Client: The target is a DUF2283 domain-containing protein from the FCB group, possibly just one domain of it: MKTVSLQITYRKGKPFAAYIYLSRRNGQKSVRTEAISEDFLIDYAQDETPLGIEIVSPGMVSIDEIQAVFDRLRISRPPRIELEPLKAA

The starting nanobody is: EVQLVESGGGLVQPGGSLRLSCAASGFTRPIIWMSWVRQAPGKGLEWVATINDDGSDIDYVDSVKGRFTISRDNAKKSLYLQMNSLRAEDTAVYYCAKETSLKPFGPYRGQGTLVTVSS

Predicted starting complex, target first:
Amino acid sequence: MKTVSLQITYRKGKPFAAYIYLSRRNGQKSVRTEAISEDFLIDYAQDETPLGIEIVSPGMVSIDEIQAVFDRLRISRPPRIELEPLKAA
Amino acid sequence: EVQLVESGGGLVQPGGSLRLSCAASGFTRPIIWMSWVRQAPGKGLEWVATINDDGSDIDYVDSVKGRFTISRDNAKKSLYLQMNSLRAEDTAVYYCAKETSLKPFGPYRGQGTLVTVSS
Repeated sequence: MKTVSLQITYRKGKPFAAYIYLSRRNGQKSVRTEAISEDFLIDYAQDETPLGIEIVSPGMVSIDEIQAVFDRLRISRPPRIELEPLKAA
Repeated sequence: EVQLVESGGGLVQPGGSLRLSCAASGFTRPIIWMSWVRQAPGKGLEWVATINDDGSDIDYVDSVKGRFTISRDNAKKSLYLQMNSLRAEDTAVYYCAKETSLKPFGPYRGQGTLVTVSS
């Protein structure tokens, strides 16, 4: 079972951002974004369900820091192997 | 806590020049992409210019090309906008921003500095 979906965005051939898509009910859309630190933005649905995590500088954060965001959002941590593509970026 | 603080705005006549500055503080990581965005009275935000960390990648909105120059000083954690040949339509609050790829006008902006171009 897939726990997260990870997208890495490049700009002019360089890593620019990464996005972790979280579970959403059908049709939910992001209506609010919160900067929880210099490294992470959280998108929320209208009912405050977290829909996604933007990693602002993916090469500069550790897997532990990313997993701490899941703890803050009170959702289960993804397996570390699912986050390993960020280390190659 | 992270801050971006703009300065250098003021009243200037058409054809005049201003240099805007932005000081970044509280960031523990290098800022790769920085930009200037502006908001004219009663209007939405408009992207003006962007620059990457080493200055190898710079872009401008068409209406300011040839008149505005973006630059940065990484040692001072500062961003600049040299504005020449100013026009009335350049009147706006100018914001310094740390870009994010997923939000065109994300939350990493200062409070802005007002530029008024008027006779």

How does it sit?

Consultant: All structures and effects on binding here are computed rather than measured. Numbering is sequential along each chain, with no antibody scheme.

The binder's CDR1 lies against target Glu38, Asp39, Met60 and Glu65. CDR3 covers strand residues of the target, including Phe16, Tyr19, Ala35 and Leu41. Binder Trp33 rests on target Arg11 and Phe16, and binder Asp57 in CDR2 pairs with target Lys12. Each trial is compared with the reference, the best design so far.

Client: The first trial is Arg29Lys in CDR1. The arginine forms salt bridges with target Asp39 and Glu65 and hydrogen bonds with Glu38 and Met60. What happens?

Consultant: Predicted binding is essentially unchanged, so the start remains the reference. Lysine keeps those bridges and bonds, suggesting that either positive side chain suits this acidic patch.

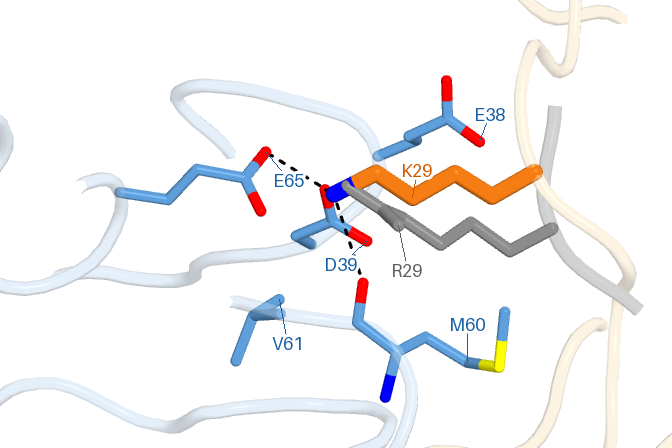
Arg29Lys near target Asp39 and Glu65, with the old side chain gray, the new one orange and target residues blue. The close-ups each come from a single predicted structure, whose polar contacts are dashed; the description keeps to bonds found in a majority of the models.

Client: What about Arg29Asn with Phe27Lys, which replaces a CDR1 ring resting on target Glu38?

Consultant: Predicted affinity falls sharply, and no reliable pose emerges. Asparagine cannot form salt bridges, a plausible cost, but either edit could contribute.

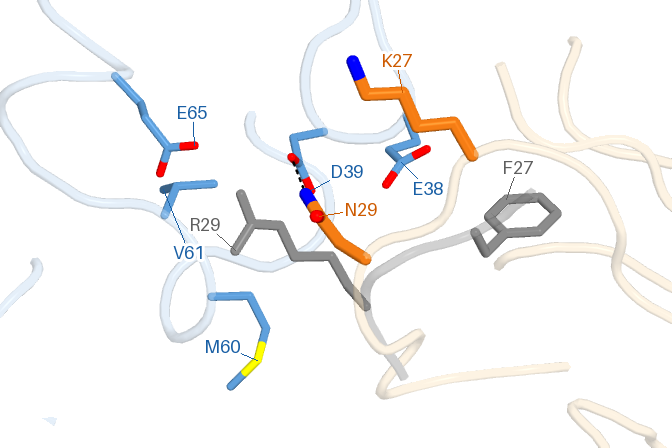
Arg29Asn and Phe27Lys near target Glu38, Asp39 and Glu65.

Client: And Arg29Tyr alone, at the same acidic patch?

Consultant: It comes out far behind in the prediction. Its placement is uncertain, but a neutral ring probably cannot make up for the lost charge pairing.

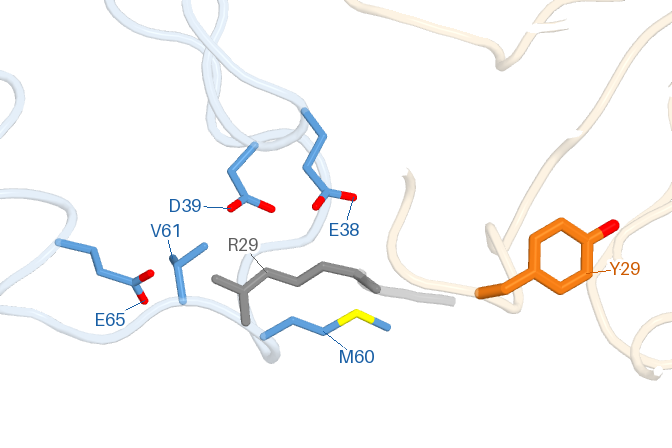
Arg29Tyr, overlaid on the reference pose, near target Asp39, Met60 and Glu65.

Client: Thr50Ile and Asp54Tyr come together in CDR2. The threonine only grazes target Arg11, and the aspartate has no consistent partner.

Consultant: Predicted binding is reduced. There is no dependable pose, and the sparse original contacts don't explain the loss.

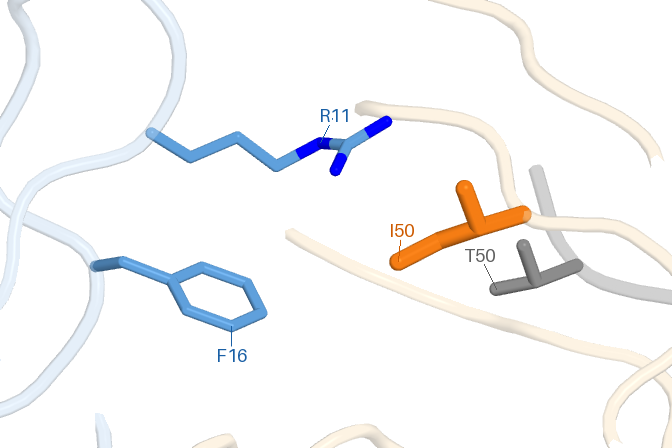
Thr50Ile near target Arg11 and Phe16.

Client: Binder Glu99 in CDR3 forms a salt bridge with target Arg11. How does Glu99Ile fare?

Consultant: Predicted affinity falls. The new contacts are unclear, though leaving the target's arginine without this acidic partner is a likely cause.

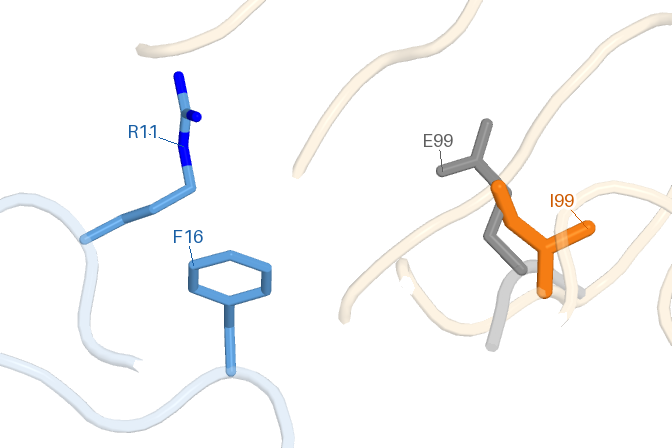
Glu99Ile near target Arg11 and Phe16.

Client: Suppose Arg29Gly is paired with Thr100Val, where the CDR3 threonine touches target Leu41 and Val56?

Consultant: Predicted binding is greatly reduced, with no trustworthy pose. Valine is close to threonine in size, while glycine removes the whole charged side chain. That makes position 29 the likelier cause, though the trial cannot separate them.

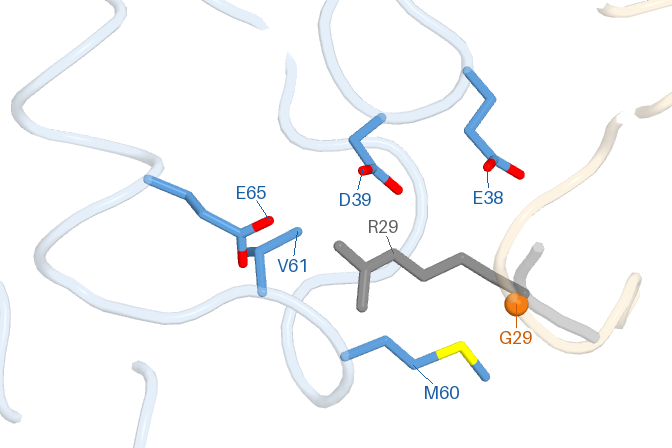
Arg29Gly, overlaid on the reference pose, near target Asp39, Met60 and Glu65.

Client: How about Arg29Glu with Pro107Leu? That CDR3 proline sits against target Ala35 and Leu41.

Consultant: The pair lands far behind in the prediction and cannot be placed reliably. Glutamate may repel target Asp39 and Glu65, and the leucine may carry its own cost.

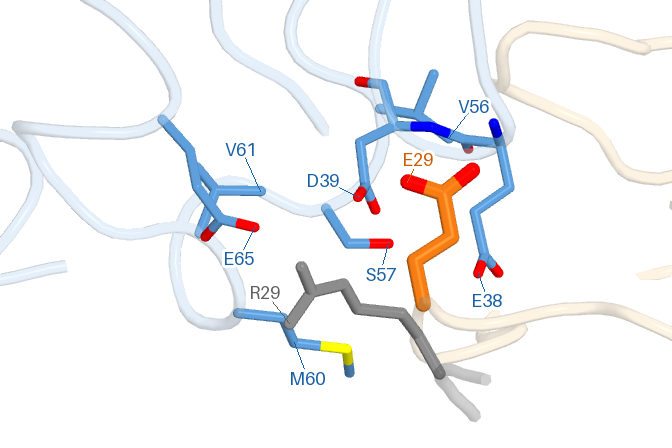
Arg29Glu, overlaid on the reference pose, near target Glu38, Asp39 and Glu65.

Client: What does Phe27Leu do, replacing the ring against target Glu38?

Consultant: Predicted affinity drops. The pose is unsettled, so I can only suggest that the flat ring packs better or helps shape CDR1.

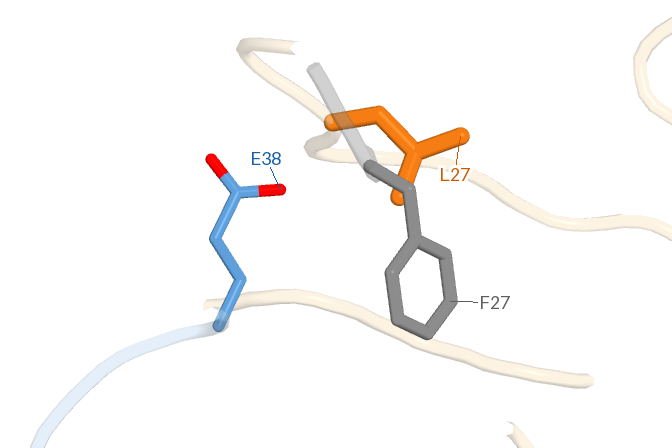
Phe27Leu near target Glu38.

Client: Binder Thr28 hydrogen-bonds to target Glu38 through both backbone and side chain. What of Thr28Tyr?

Consultant: It comes out behind in the prediction, without a clear pose. Tyrosine's hydroxyl probably lies too far out to reproduce threonine's bond.

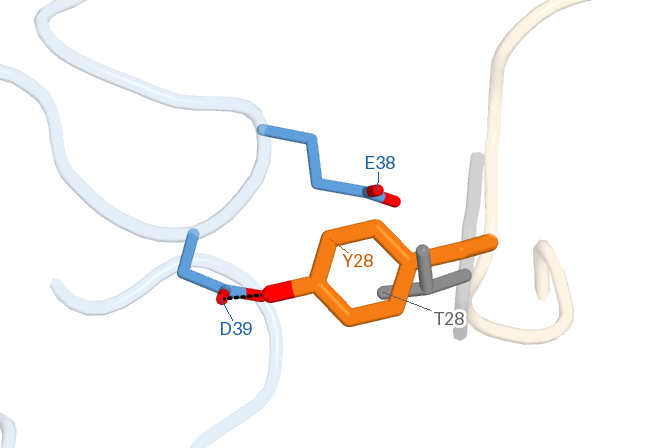
Thr28Tyr near target Glu38 and Asp39.

Client: In CDR3, Ser101 touches target Phe16, and its backbone hydrogen-bonds to target Glu54. What follows from Ser101Leu?

Consultant: Predicted affinity rises, and this becomes the reference. Leucine keeps the backbone bond and nestles among target Thr9, Phe16, Ala17, Tyr19 and Glu54. Covering this largely nonpolar strand surface apparently outweighs two losses: binder Leu102's contact with target Glu54, and binder Lys103's salt bridge with target Asp43.

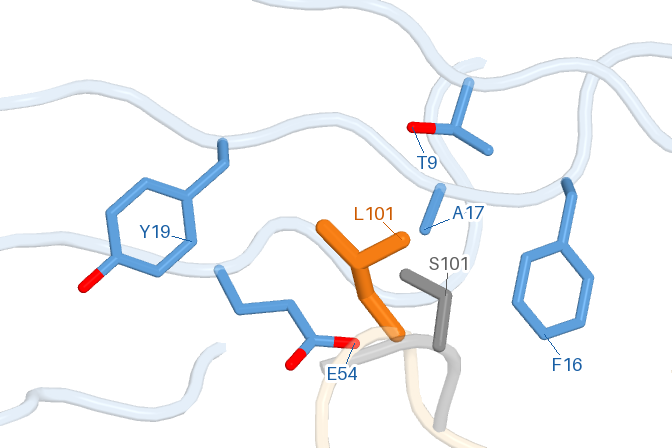
Ser101Leu among target Thr9, Phe16, Ala17, Tyr19 and Glu54.

Client: With Leu101 in the binder, what does Arg29Tyr do? The arginine still bridges target Asp39 and Glu65.

Consultant: Predicted binding is reduced. Tyrosine touches target Asp39 and Met60, but the salt bridges and hydrogen bonds vanish, and binder Pro30 and Ile32 lose contact with that methionine. Packing alone seems a poor substitute.

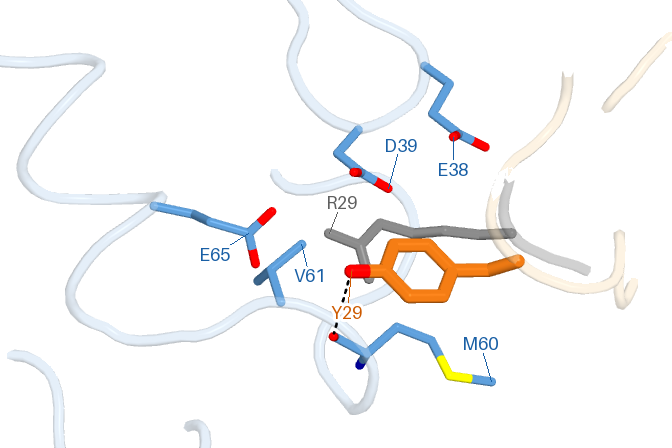
Arg29Tyr near target Asp39, Met60 and Glu65.

Client: Consider Leu102Arg with Lys103Asn in CDR3. The leucine lies against target Tyr19, and the lysine just brushes target Thr33.

Consultant: This pair comes out ahead in the prediction, and both edits are carried forward. Arg102 forms salt bridges with target Asp43 and Glu54, hydrogen-bonds to target Thr33 and touches target Leu41. The new asparagine has no steady partner, so the arginine's charge pairing is a plausible explanation, although this trial doesn't isolate it.

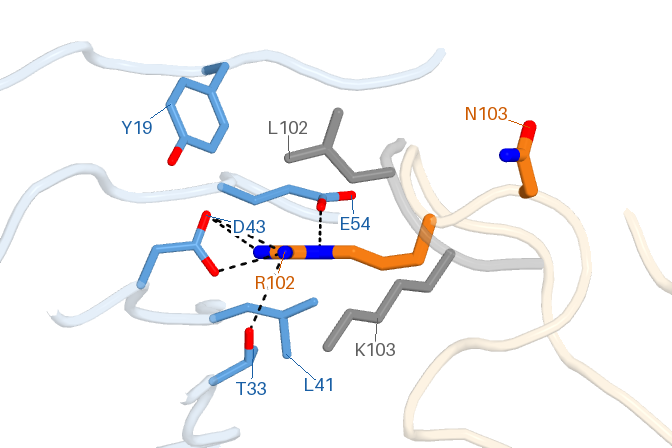
Leu102Arg and Lys103Asn near target Tyr19, Thr33, Asp43 and Glu54.

Client: And Arg29Lys on this reference, where the arginine has its original partners?

Consultant: Predicted binding is improved, so Lys29 joins the reference. It retains the bridges to target Asp39 and Glu65 and both hydrogen bonds. The contacts don't explain why the same edit made no real difference earlier.

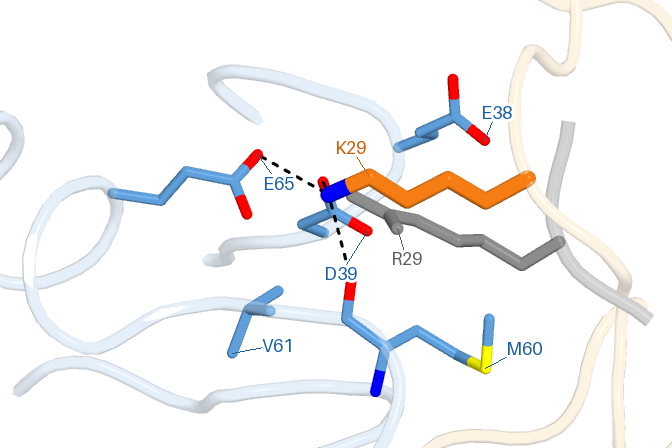
Arg29Lys near target Glu38, Asp39, Met60 and Glu65.

Client: What about Arg102Leu, keeping binder Asn103? The arginine currently pairs with target Asp43 and Glu54.

Consultant: Predicted affinity falls steeply. Leucine touches target Tyr19, Leu41 and Glu54 and makes a backbone hydrogen bond to that glutamate, but both salt bridges are gone. This single edit supports the idea that the two acids favor a positive partner.

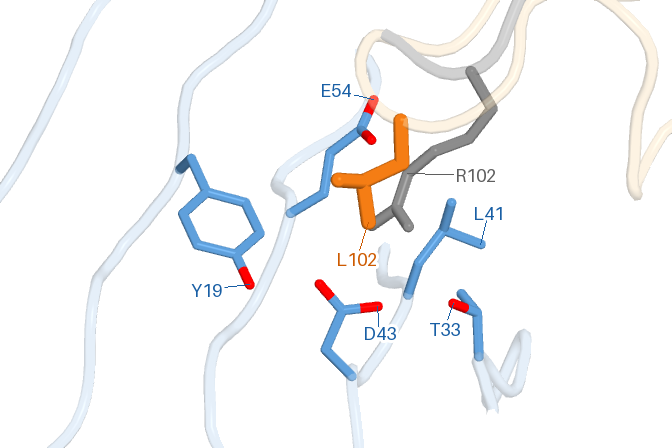
Arg102Leu near target Tyr19, Leu41, Asp43 and Glu54.

Client: How does Pro107Leu do alone, at the contact with target Ala35 and Leu41?

Consultant: It ends up far behind in the prediction. Leucine touches only target Leu41, while binder Lys98 and Thr100 lose target Val56, and binder Tyr108 loses target Leu41. Proline's rigid ring probably holds CDR3 in a shape that lets its neighbors pack.

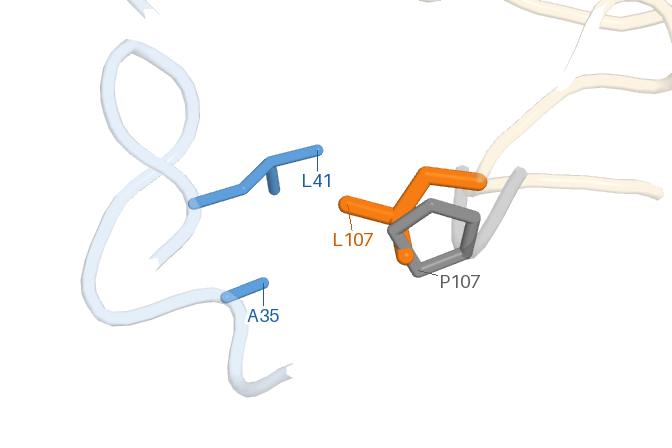
Pro107Leu near target Ala35 and Leu41.

Client: Take Ile32Phe with Glu99Leu. The CDR1 isoleucine touches target Met60, while the glutamate bridges to target Arg11 and now also touches Phe16.

Consultant: There is a large fall in predicted affinity. The new side chains keep the contacts with target Met60 and Phe16, but position 99 loses its salt bridge, and binder Arg102 loses its bridge to target Glu54. New bridges from binder Asp54 and Asp57 to target Lys14 and Arg11, respectively, apparently don't compensate. A cost from losing the glutamate fits Glu99Ile, though the bulkier phenylalanine may contribute.

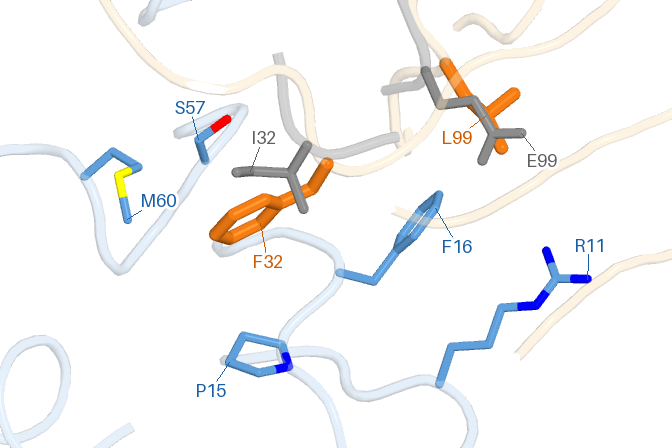
Glu99Leu and Ile32Phe near target Arg11, Phe16 and Met60.

Client: In CDR3, Tyr108 lies against target Ala35, Ser37, Glu38 and Leu41 and hydrogen-bonds to that serine's backbone. What does Tyr108Lys give?

Consultant: Predicted binding is much reduced, and the pose is uncertain. A flexible lysine probably cannot replace the broad ring and its hydroxyl, even with an acid nearby.

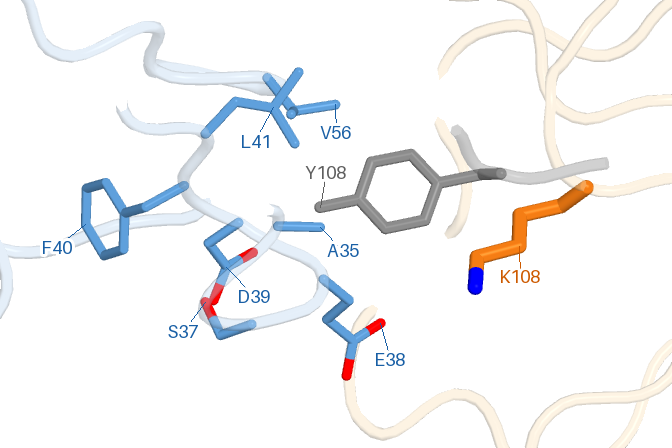
Tyr108Lys near target Ala35, Ser37, Glu38 and Leu41.

Client: Which design ranks best overall?

Consultant: The one carrying Arg29Lys, Ser101Leu, Leu102Arg and Lys103Asn, which is far ahead of the start in the prediction and has a confidently modelled interface: EVQLVESGGGLVQPGGSLRLSCAASGFTKPIIWMSWVRQAPGKGLEWVATINDDGSDIDYVDSVKGRFTISRDNAKKSLYLQMNSLRAEDTAVYYCAKETLRNPFGPYRGQGTLVTVSS

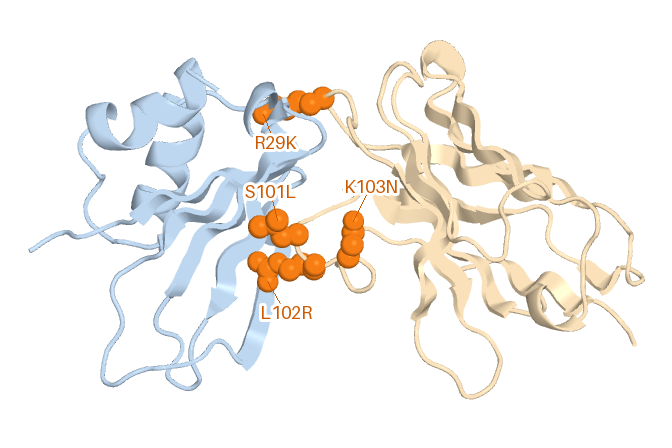
The whole final complex, with the target pale blue, the binder pale orange and side chains that differ from the start as orange spheres.

Client: So what does this target want from a binder?

Consultant: The predictions favor matched charges around a nonpolar center. They favor a positive side chain at binder position 29 for target Asp39 and Glu65, with lysine matching or beating arginine. They also favor arginine at 102 for target Asp43 and Glu54, glutamate at 99 for target Arg11, and leucine at 101 to cover target Phe16, Ala17 and Tyr19.

Binder Phe27 and Thr28 are best kept against target Glu38, as are binder Pro107 and Tyr108 against target Ala35 and Leu41. The predictions argue most strongly against removing the positive charge at 29 or 102, putting leucine in place of the proline at 107, or trading the ring at 108 for lysine.